The site on this DUF739 family protein from Actinomycetaceae posed a mixed chemical problem. A helix presented the amides of Asn30 and Gln31 beside an exposed ring, Phe34, with the acids Glu35 and Asp37 just beyond and Arg59 nearby. A proline-rich loop, from Pro98 to Pro103, offered mostly nonpolar surface and backbone. The binder, an antibody Fv, had to suit both. Nothing here rests on measurement: every structure and outcome was computed.

Target sequence: MTLCATVGHMETIGTGGFDNANTAIGSVLNQYLFECDITKTHFAQVLNANKSVLSRKLRGRVTWSATEIATAAAFLGLEPNDIMPTMQIDGGKVYWQPAPYKPGYARPRTDLLCPRKDSNLRPTA

Starting design: VH: QVQLVQSGAEVKKPGSSVKVSCKASGGTFSSYGISWVRQAPGQGLEWMGGIYPSSGTTNYAQKFQGRVTITADESTSTAYMELSSLRSEDTAVYYCARPDGGPSFFIMGVWGQGTTVTVSS VL: QSVLTQPPSVSEAPRQRVTISCSGSSSNSGRIIVNWYQQLPGKAPKLLIYYSDFRPSGVSDRFSGSKSGTSASLAISGLQSEDEADYYCAALDRSTRVVVFGGGTQLTVL

Co-folded model of the target and the binder:
Amino acid sequence: MTLCATVGHMETIGTGGFDNANTAIGSVLNQYLFECDITKTHFAQVLNANKSVLSRKLRGRVTWSATEIATAAAFLGLEPNDIMPTMQIDGGKVYWQPAPYKPGYARPRTDLLCPRKDSNLRPTA
Amino acid sequence: QVQLVQSGAEVKKPGSSVKVSCKASGGTFSSYGISWVRQAPGQGLEWMGGIYPSSGTTNYAQKFQGRVTITADESTSTAYMELSSLRSEDTAVYYCARPDGGPSFFIMGVWGQGTTVTVSS
Amino acid sequence: QSVLTQPPSVSEAPRQRVTISCSGSSSNSGRIIVNWYQQLPGKAPKLLIYYSDFRPSGVSDRFSGSKSGTSASLAISGLQSEDEADYYCAALDRSTRVVVFGGGTQLTVL
Repeated sequence: MTLCATVGHMETIGTGGFDNANTAIGSVLNQYLFECDITKTHFAQVLNANKSVLSRKLRGRVTWSATEIATAAAFLGLEPNDIMPTMQIDGGKVYWQPAPYKPGYARPRTDLLCPRKDSNLRPTA
Repeated sequence: QVQLVQSGAEVKKPGSSVKVSCKASGGTFSSYGISWVRQAPGQGLEWMGGIYPSSGTTNYAQKFQGRVTITADESTSTAYMELSSLRSEDTAVYYCARPDGGPSFFIMGVWGQGTTVTVSS
Repeated sequence: QSVLTQPPSVSEAPRQRVTISCSGSSSNSGRIIVNWYQQLPGKAPKLLIYYSDFRPSGVSDRFSGSKSGTSASLAISGLQSEDEADYYCAALDRSTRVVVFGGGTQLTVL
């Protein structure tokens, strides 16, 4: 169980990451939502999900689909890789390091949060 | 386990500068923002500034703007806080902190042991 | 400049519930989102609650957070003597990306 990362290298390295990739995704998204003052209600509409499901995704209790990750990135004006965690193995256990947060880089499409304005939920490229 | 180990206590003269180090062990250093917080004797917590090592982006509290410089060295997994033009009011315990598992320096889940800086004539 | 206001002290009997308030604005929208920290005497602070109502692993469910408008609260149920500490709220100003701490609240368990 603890030997997976040990060829030529025997030290245990504490990772400080998450044991669940979905939690790592949620942590980065939570920070961008907070920075941009985007409510969970509005973000749920962007993802075509209800607020309670979004709350569980943000806590890592419900998975993020590839479509949801792509939609979240597009909405925030980011690339999917700006949200995706990286895997590390330490002592045979898998950890997920969150994507580095880029303060001030998000460019949210706030027009997608105003359904009364006769707008598409997602603009076409 | 993530640990933040700070440099030792310092005694400084007014008008000089101090540079406190904060070495992170555990985790990928560049994934996490780092905050610096101080606490004068008998006083509350005071946030000084923070850095995101991956981009080098820094933010400073207005009170310290112009006197504080925060840097990070990814090769040594170490953040630094330098405070210049020291005054007796800068006597405090200085902490570094970072998130436990998320990226933001706003979430201070892991704290260093603190570095006492005494400014006396 | 953002200012967060906390009562200087609160007290309550063992096994009771206490709330600690934190008021002010950390954003242009007027919404307050805070983290809460516990500081035991002589110790570094400990994160209890982040983003107003998320609880980190290892923090007792006796601690909970809530918010309403420009005010946030930390609630501690089932008070124990080891809960005697200073409690701080902190908010992030979205426009300047700086963190501000409240002045702290000293909790006494009578």

Binder residues are prefixed H: (heavy chain) or L: (light chain) and numbered sequentially along each chain; unprefixed residues belong to the target.

The first mutant changed H:Tyr52 to Asp in CDR-H2, where the ring lay against Tyr101 and Pro103. Introduced into the starting design, it was a large setback for predicted binding. The model could not place the mutant reliably. A short, charged side chain was probably a poor partner for those two rings.

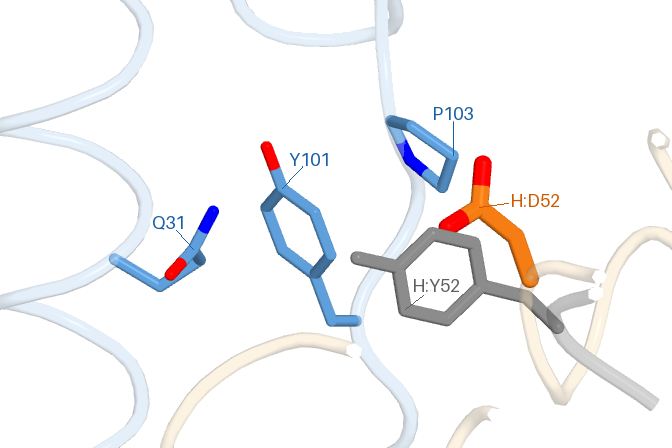
H:Tyr52 to Asp, laid onto the earlier pose near Gln31, Tyr101 and Pro103, with the old side chain gray, the new one orange and target residues blue. Throughout, dashed lines are the polar contacts of just the one model drawn; the text goes by what most predictions agree on, which may be fewer bonds.

L:Arg94 to Lys altered a CDR-L3 residue that paired with Asp37, hydrogen-bonded to the Phe34 backbone and packed against both residues and Glu35. Predicted engagement was reduced relative to the current lead. Lysine kept only the salt bridge and the Phe34 packing, suggesting that arginine's broad guanidinium supplied more than charge.

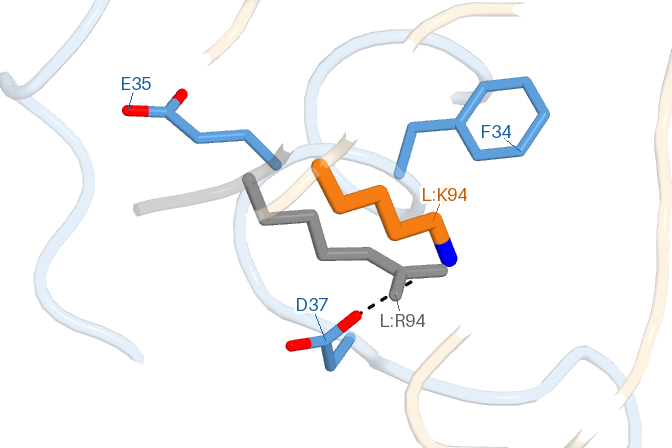
L:Arg94 to Lys, with Phe34, Glu35 and Asp37.

Next came H:Thr28 to Ser, H:Ser31 to Tyr and L:Ser29 to Tyr. H:Ser31 had hydrogen-bonded to the Pro98 backbone, while H:Thr28 grazed Gln88 and Gln97, and L:Ser29 grazed Asp37. The set was flagged for a large predicted affinity loss. Its pose was uncertain; either tyrosine may have crowded a position suited to serine.

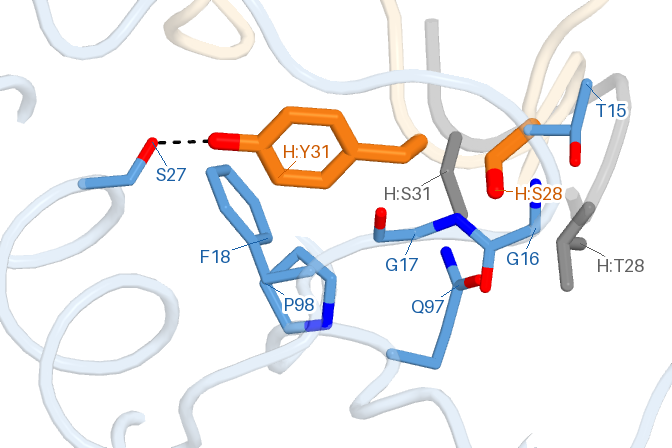
H:Ser31 to Tyr and H:Thr28 to Ser, with nearby residues including Gly16, Gln97 and Pro98.

H:Phe106 to Asp changed a CDR-H3 residue with no lasting hold on the target. Modelling suggested poorer binding. No dependable pose emerged, and lost contacts could not explain the result, though the ring may have supported its own loop.

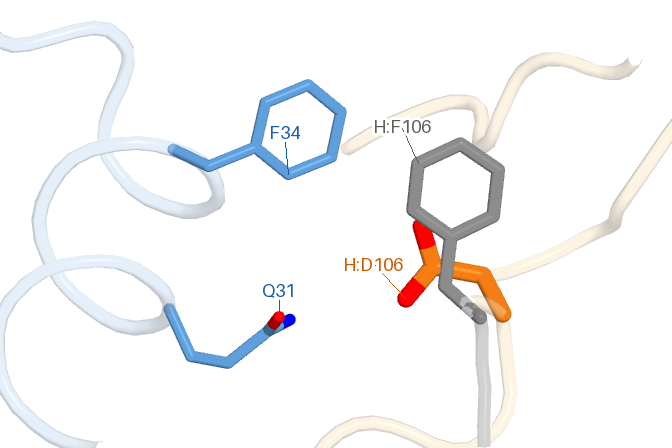
H:Phe106 to Asp, laid onto the earlier pose near Gln31 and Phe34.

Another mutant combined H:Asp100 to Gly, H:Gly102 to Tyr and L:Arg94 to Leu. The first position brushed Gly16, the second brushed Phe18, Ser27 and Pro98, and the arginine gripped Phe34, Glu35 and Asp37. When these entered the current lead, predicted binding declined. The pose was unresolved. Leucine could not form the salt bridge, but the CDR-H3 changes may also have contributed.

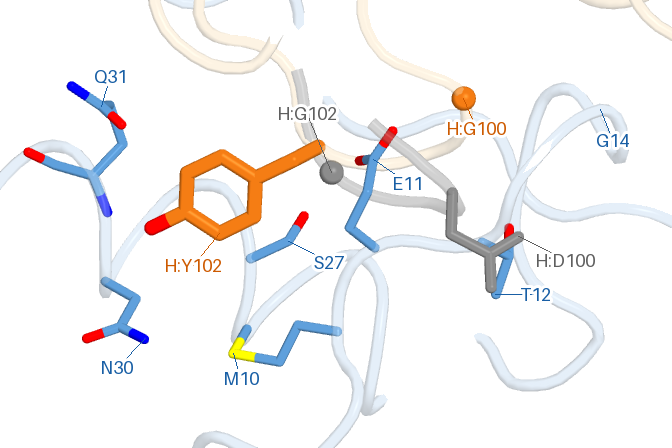
H:Gly102 to Tyr and H:Asp100 to Gly, with nearby residues including Ser27, Asn30 and Gln31.

H:Thr57 to Ile, L:Ser29 to Leu and L:Leu92 to Ile changed residues that respectively packed against Pro103, skimmed Asp37 and leaned on Phe34. Together they were a major setback for computed binding. With no trustworthy pose, the cause stayed open: two hydroxyls had been removed and a Phe34 contact reshaped at once.

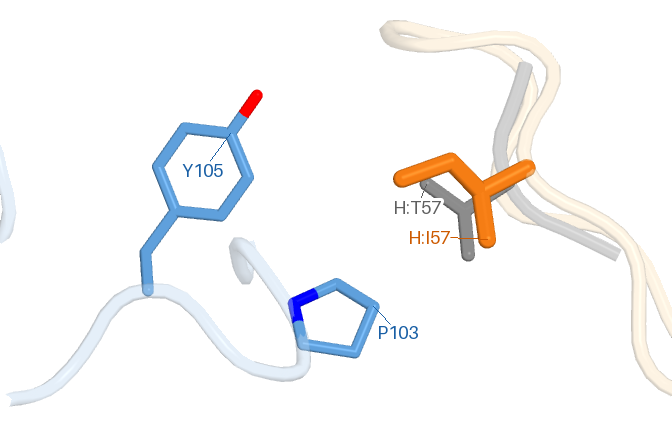
H:Thr57 to Ile, laid onto the earlier pose near Pro103 and Tyr105.

H:Tyr52 to Met returned to the ring resting on Tyr101 and Pro103. Predicted engagement fell far below that of the current lead, and the placement was uncertain. With both methionine and aspartate faring badly, the position probably needed a flat, rigid surface beyond mere hydrophobicity.

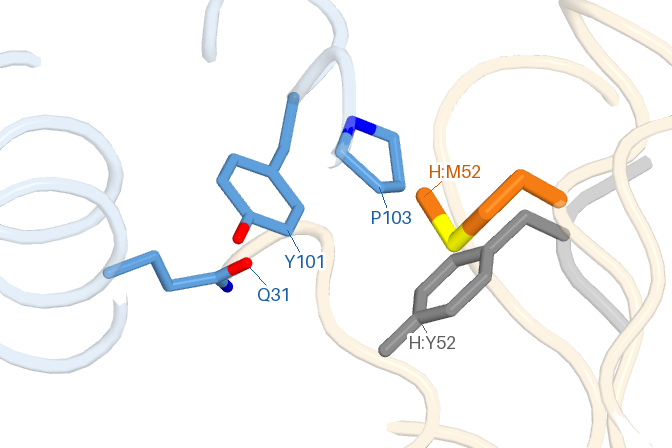
H:Tyr52 to Met, with Gln31, Tyr101 and Pro103.

H:Tyr52 to Phe came with L:Ser29 to Asp and L:Leu92 to Trp, at positions facing Tyr101 and Pro103, Asp37, and Phe34 respectively. The flag was for a steep predicted affinity loss. No pose was convincing. An acid beside Asp37 or a bulky indole against Phe34 could have been responsible, so the value of the tyrosine hydroxyl remained unknown.

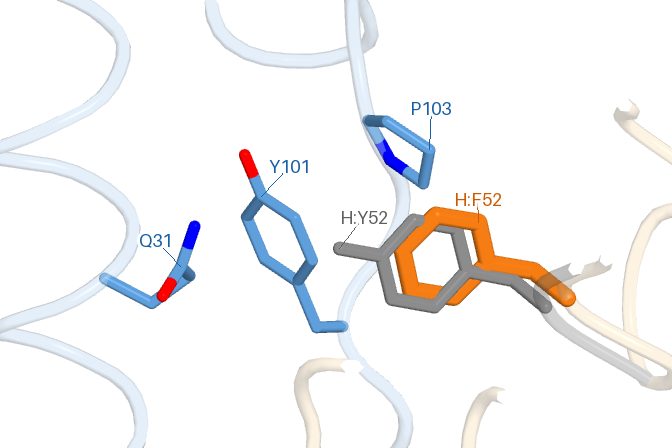
H:Tyr52 to Phe, with Gln31, Tyr101 and Pro103.

L:Phe54 to Tyr modified a CDR-L2 ring lying against Arg59. Modelling suggested better binding, and the mutant became the current lead. Tyrosine kept that contact and added packing and a hydrogen bond with Asn30, so its hydroxyl likely found a polar partner without sacrificing the ring's role. Elsewhere, L:Arg97 reached Pro103, while H:Tyr32 stopped packing against Gln97.

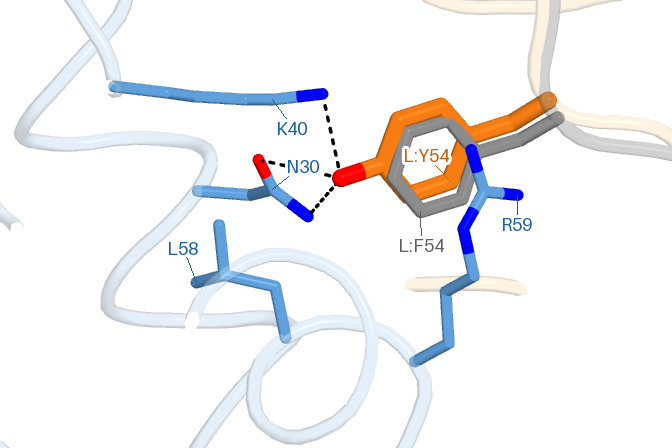
L:Phe54 to Tyr, with Asn30, Lys40, Leu58 and Arg59.

L:Tyr51 to His replaced a nearby ring that covered Asn30 and Phe34 and hydrogen-bonded to Gln31. With this mutation in the current lead, predicted binding declined. Histidine hydrogen-bonded to both amides but lost the packing, and the bonds from L:Tyr54 to Asn30 and L:Ser29 to Asp37 disappeared. Polar contacts apparently could not replace the larger ring's coverage.

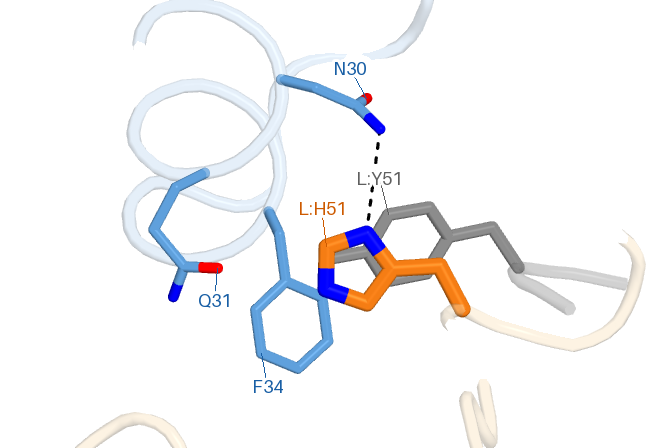
L:Tyr51 to His, with Asn30, Gln31 and Phe34.

H:Thr28 to Gln, H:Asp100 to Asn and L:Gly30 to Asp were made together. In the current lead, the threonine hydrogen-bonded to Gln88 and packed against Gln97, the aspartate grazed Phe18, and the glycine had no consistent partner. The trio was an improvement for predicted binding and was carried forward. The pose shifted: H:Gln28 kept the Gln97 packing and traded the Gln88 bond for a backbone hydrogen bond with Gln97, H:Ser31 settled against Pro98, and L:Ser29 lost its bond to Asp37. The other two mutations added no direct contacts, and none of the three could be credited alone.

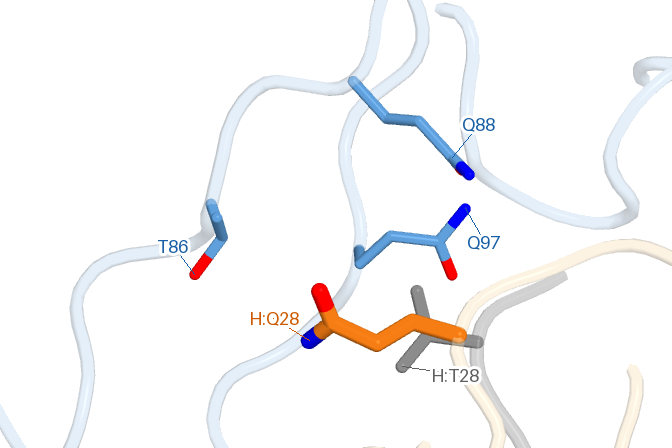
H:Thr28 to Gln, with Thr86, Gln88 and Gln97.

H:Ser104 to His enlarged a CDR-H3 residue that packed against and hydrogen-bonded to Gln31. Computed engagement was sharply reduced. Histidine retained both contacts and reached Tyr101, but the pose moved, and packing was lost between H:Ser31 and Pro98 and between H:Ser54 and Pro100. The extra bulk seemingly pushed the heavy chain away from the proline-rich loop.

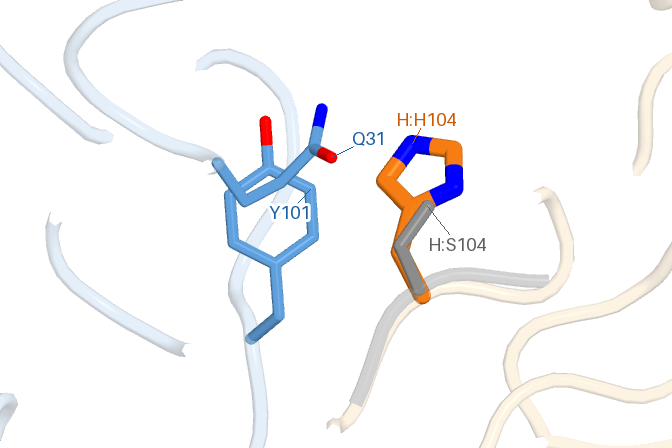
H:Ser104 to His, with Gln31 and Tyr101.

A further mutant carried H:Ile34 to Val, H:Gly101 to Tyr and L:Ile33 to Thr. The first position made no regular target contact, the second skimmed Phe18 and Ser27, and the third rested on Phe34. They were flagged for a predicted affinity loss. The new tyrosine reached Thr12 and the threonine still met Phe34, so the contacts offered no clear explanation.

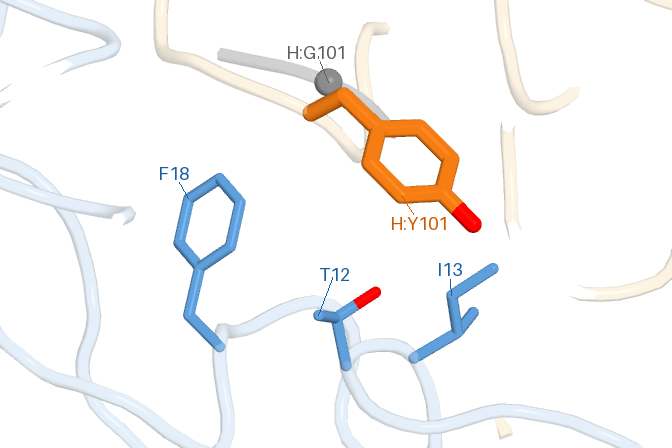
H:Gly101 to Tyr, with Thr12, Ile13 and Phe18.

L:Arg31 to Gly removed a CDR-L1 side chain that formed a salt bridge with Asp37. Modelling suggested better binding, and this became the current lead. Glycine made no stable contact itself, but L:Asn28 now packed against Phe34, L:Ser29 gained a backbone hydrogen bond with Asp37, and H:Tyr32 regained its Gln97 packing. L:Arg94 lost its bond to the Phe34 backbone. Glycine may have let the loop settle closer, while Asp37 still had L:Arg94 as a charge partner.

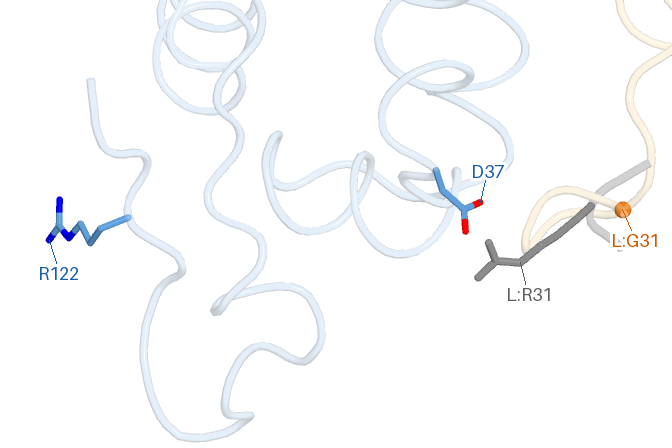
L:Arg31 to Gly, with Asp37 and Arg122.

H:Ser31 to Val changed the CDR-H1 residue that packed against Pro98 and hydrogen-bonded to its backbone. When it was introduced, predicted binding declined. Valine touched Pro98 and Pro100 but could not make the bond. H:Asn100 gained a backbone bond with Gly17, whereas H:Gln28 lost its bond to Gln97, H:Val2 left Gly16 and H:Ser54 left Pro100. The small hydroxyl had probably helped to position the loop.

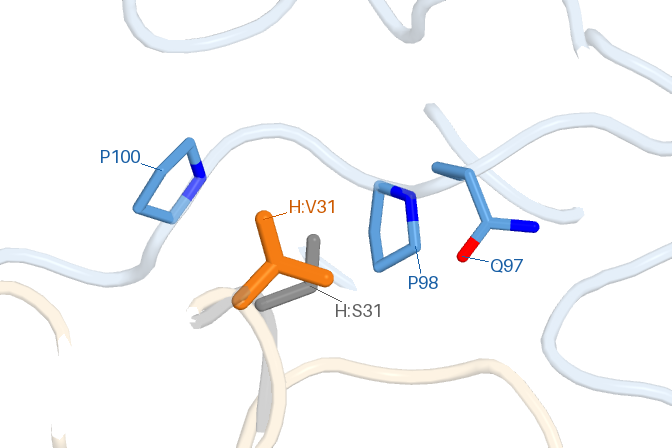
H:Ser31 to Val, with Gln97, Pro98 and Pro100.

The best design overall carried L:Phe54 to Tyr, H:Thr28 to Gln, H:Asp100 to Asn, L:Gly30 to Asp and L:Arg31 to Gly. It was predicted to bind far better than the start, through a confidently modelled interface in which L:Asp30 also reached Thr39 and the Lys40 backbone.

Final design: VH: QVQLVQSGAEVKKPGSSVKVSCKASGGQFSSYGISWVRQAPGQGLEWMGGIYPSSGTTNYAQKFQGRVTITADESTSTAYMELSSLRSEDTAVYYCARPNGGPSFFIMGVWGQGTTVTVSS VL: QSVLTQPPSVSEAPRQRVTISCSGSSSNSDGIIVNWYQQLPGKAPKLLIYYSDYRPSGVSDRFSGSKSGTSASLAISGLQSEDEADYYCAALDRSTRVVVFGGGTQLTVL

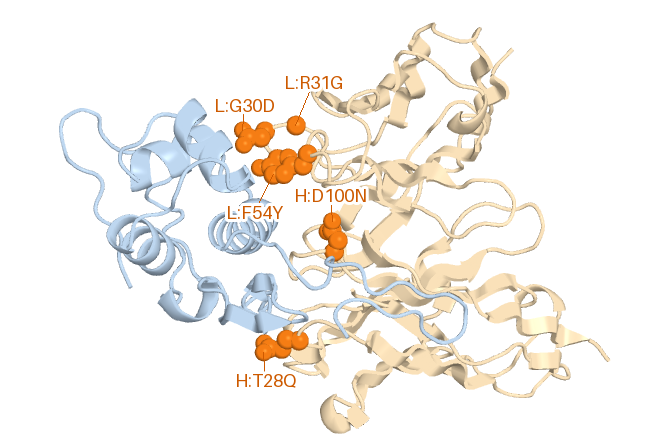
The whole final complex, with the target pale blue, the binder pale orange and side chains that differ from the start as orange spheres.

Overall, the predictions favored tyrosines at three positions: H:52 against Tyr101 and Pro103, L:51 across Asn30 and Gln31, and L:54 between Asn30 and Arg59. They favored serine at H:31 for the Pro98 backbone and at H:104 for Gln31, and arginine over lysine at L:94 for Asp37. Glycine at L:31 was preferred to a second arginine on that acid. L:Ile33 and L:Leu92 on Phe34, and the salt bridges from L:Asp53 to Arg59 and L:Arg97 to Glu35, persisted but were never tested individually. The changes to avoid were replacing H:Tyr52 with a nonaromatic residue, shrinking L:Tyr51, enlarging the two heavy-chain serines and putting an acid in place of H:Phe106. A new contact was seldom worth having when it cost the neighbors theirs.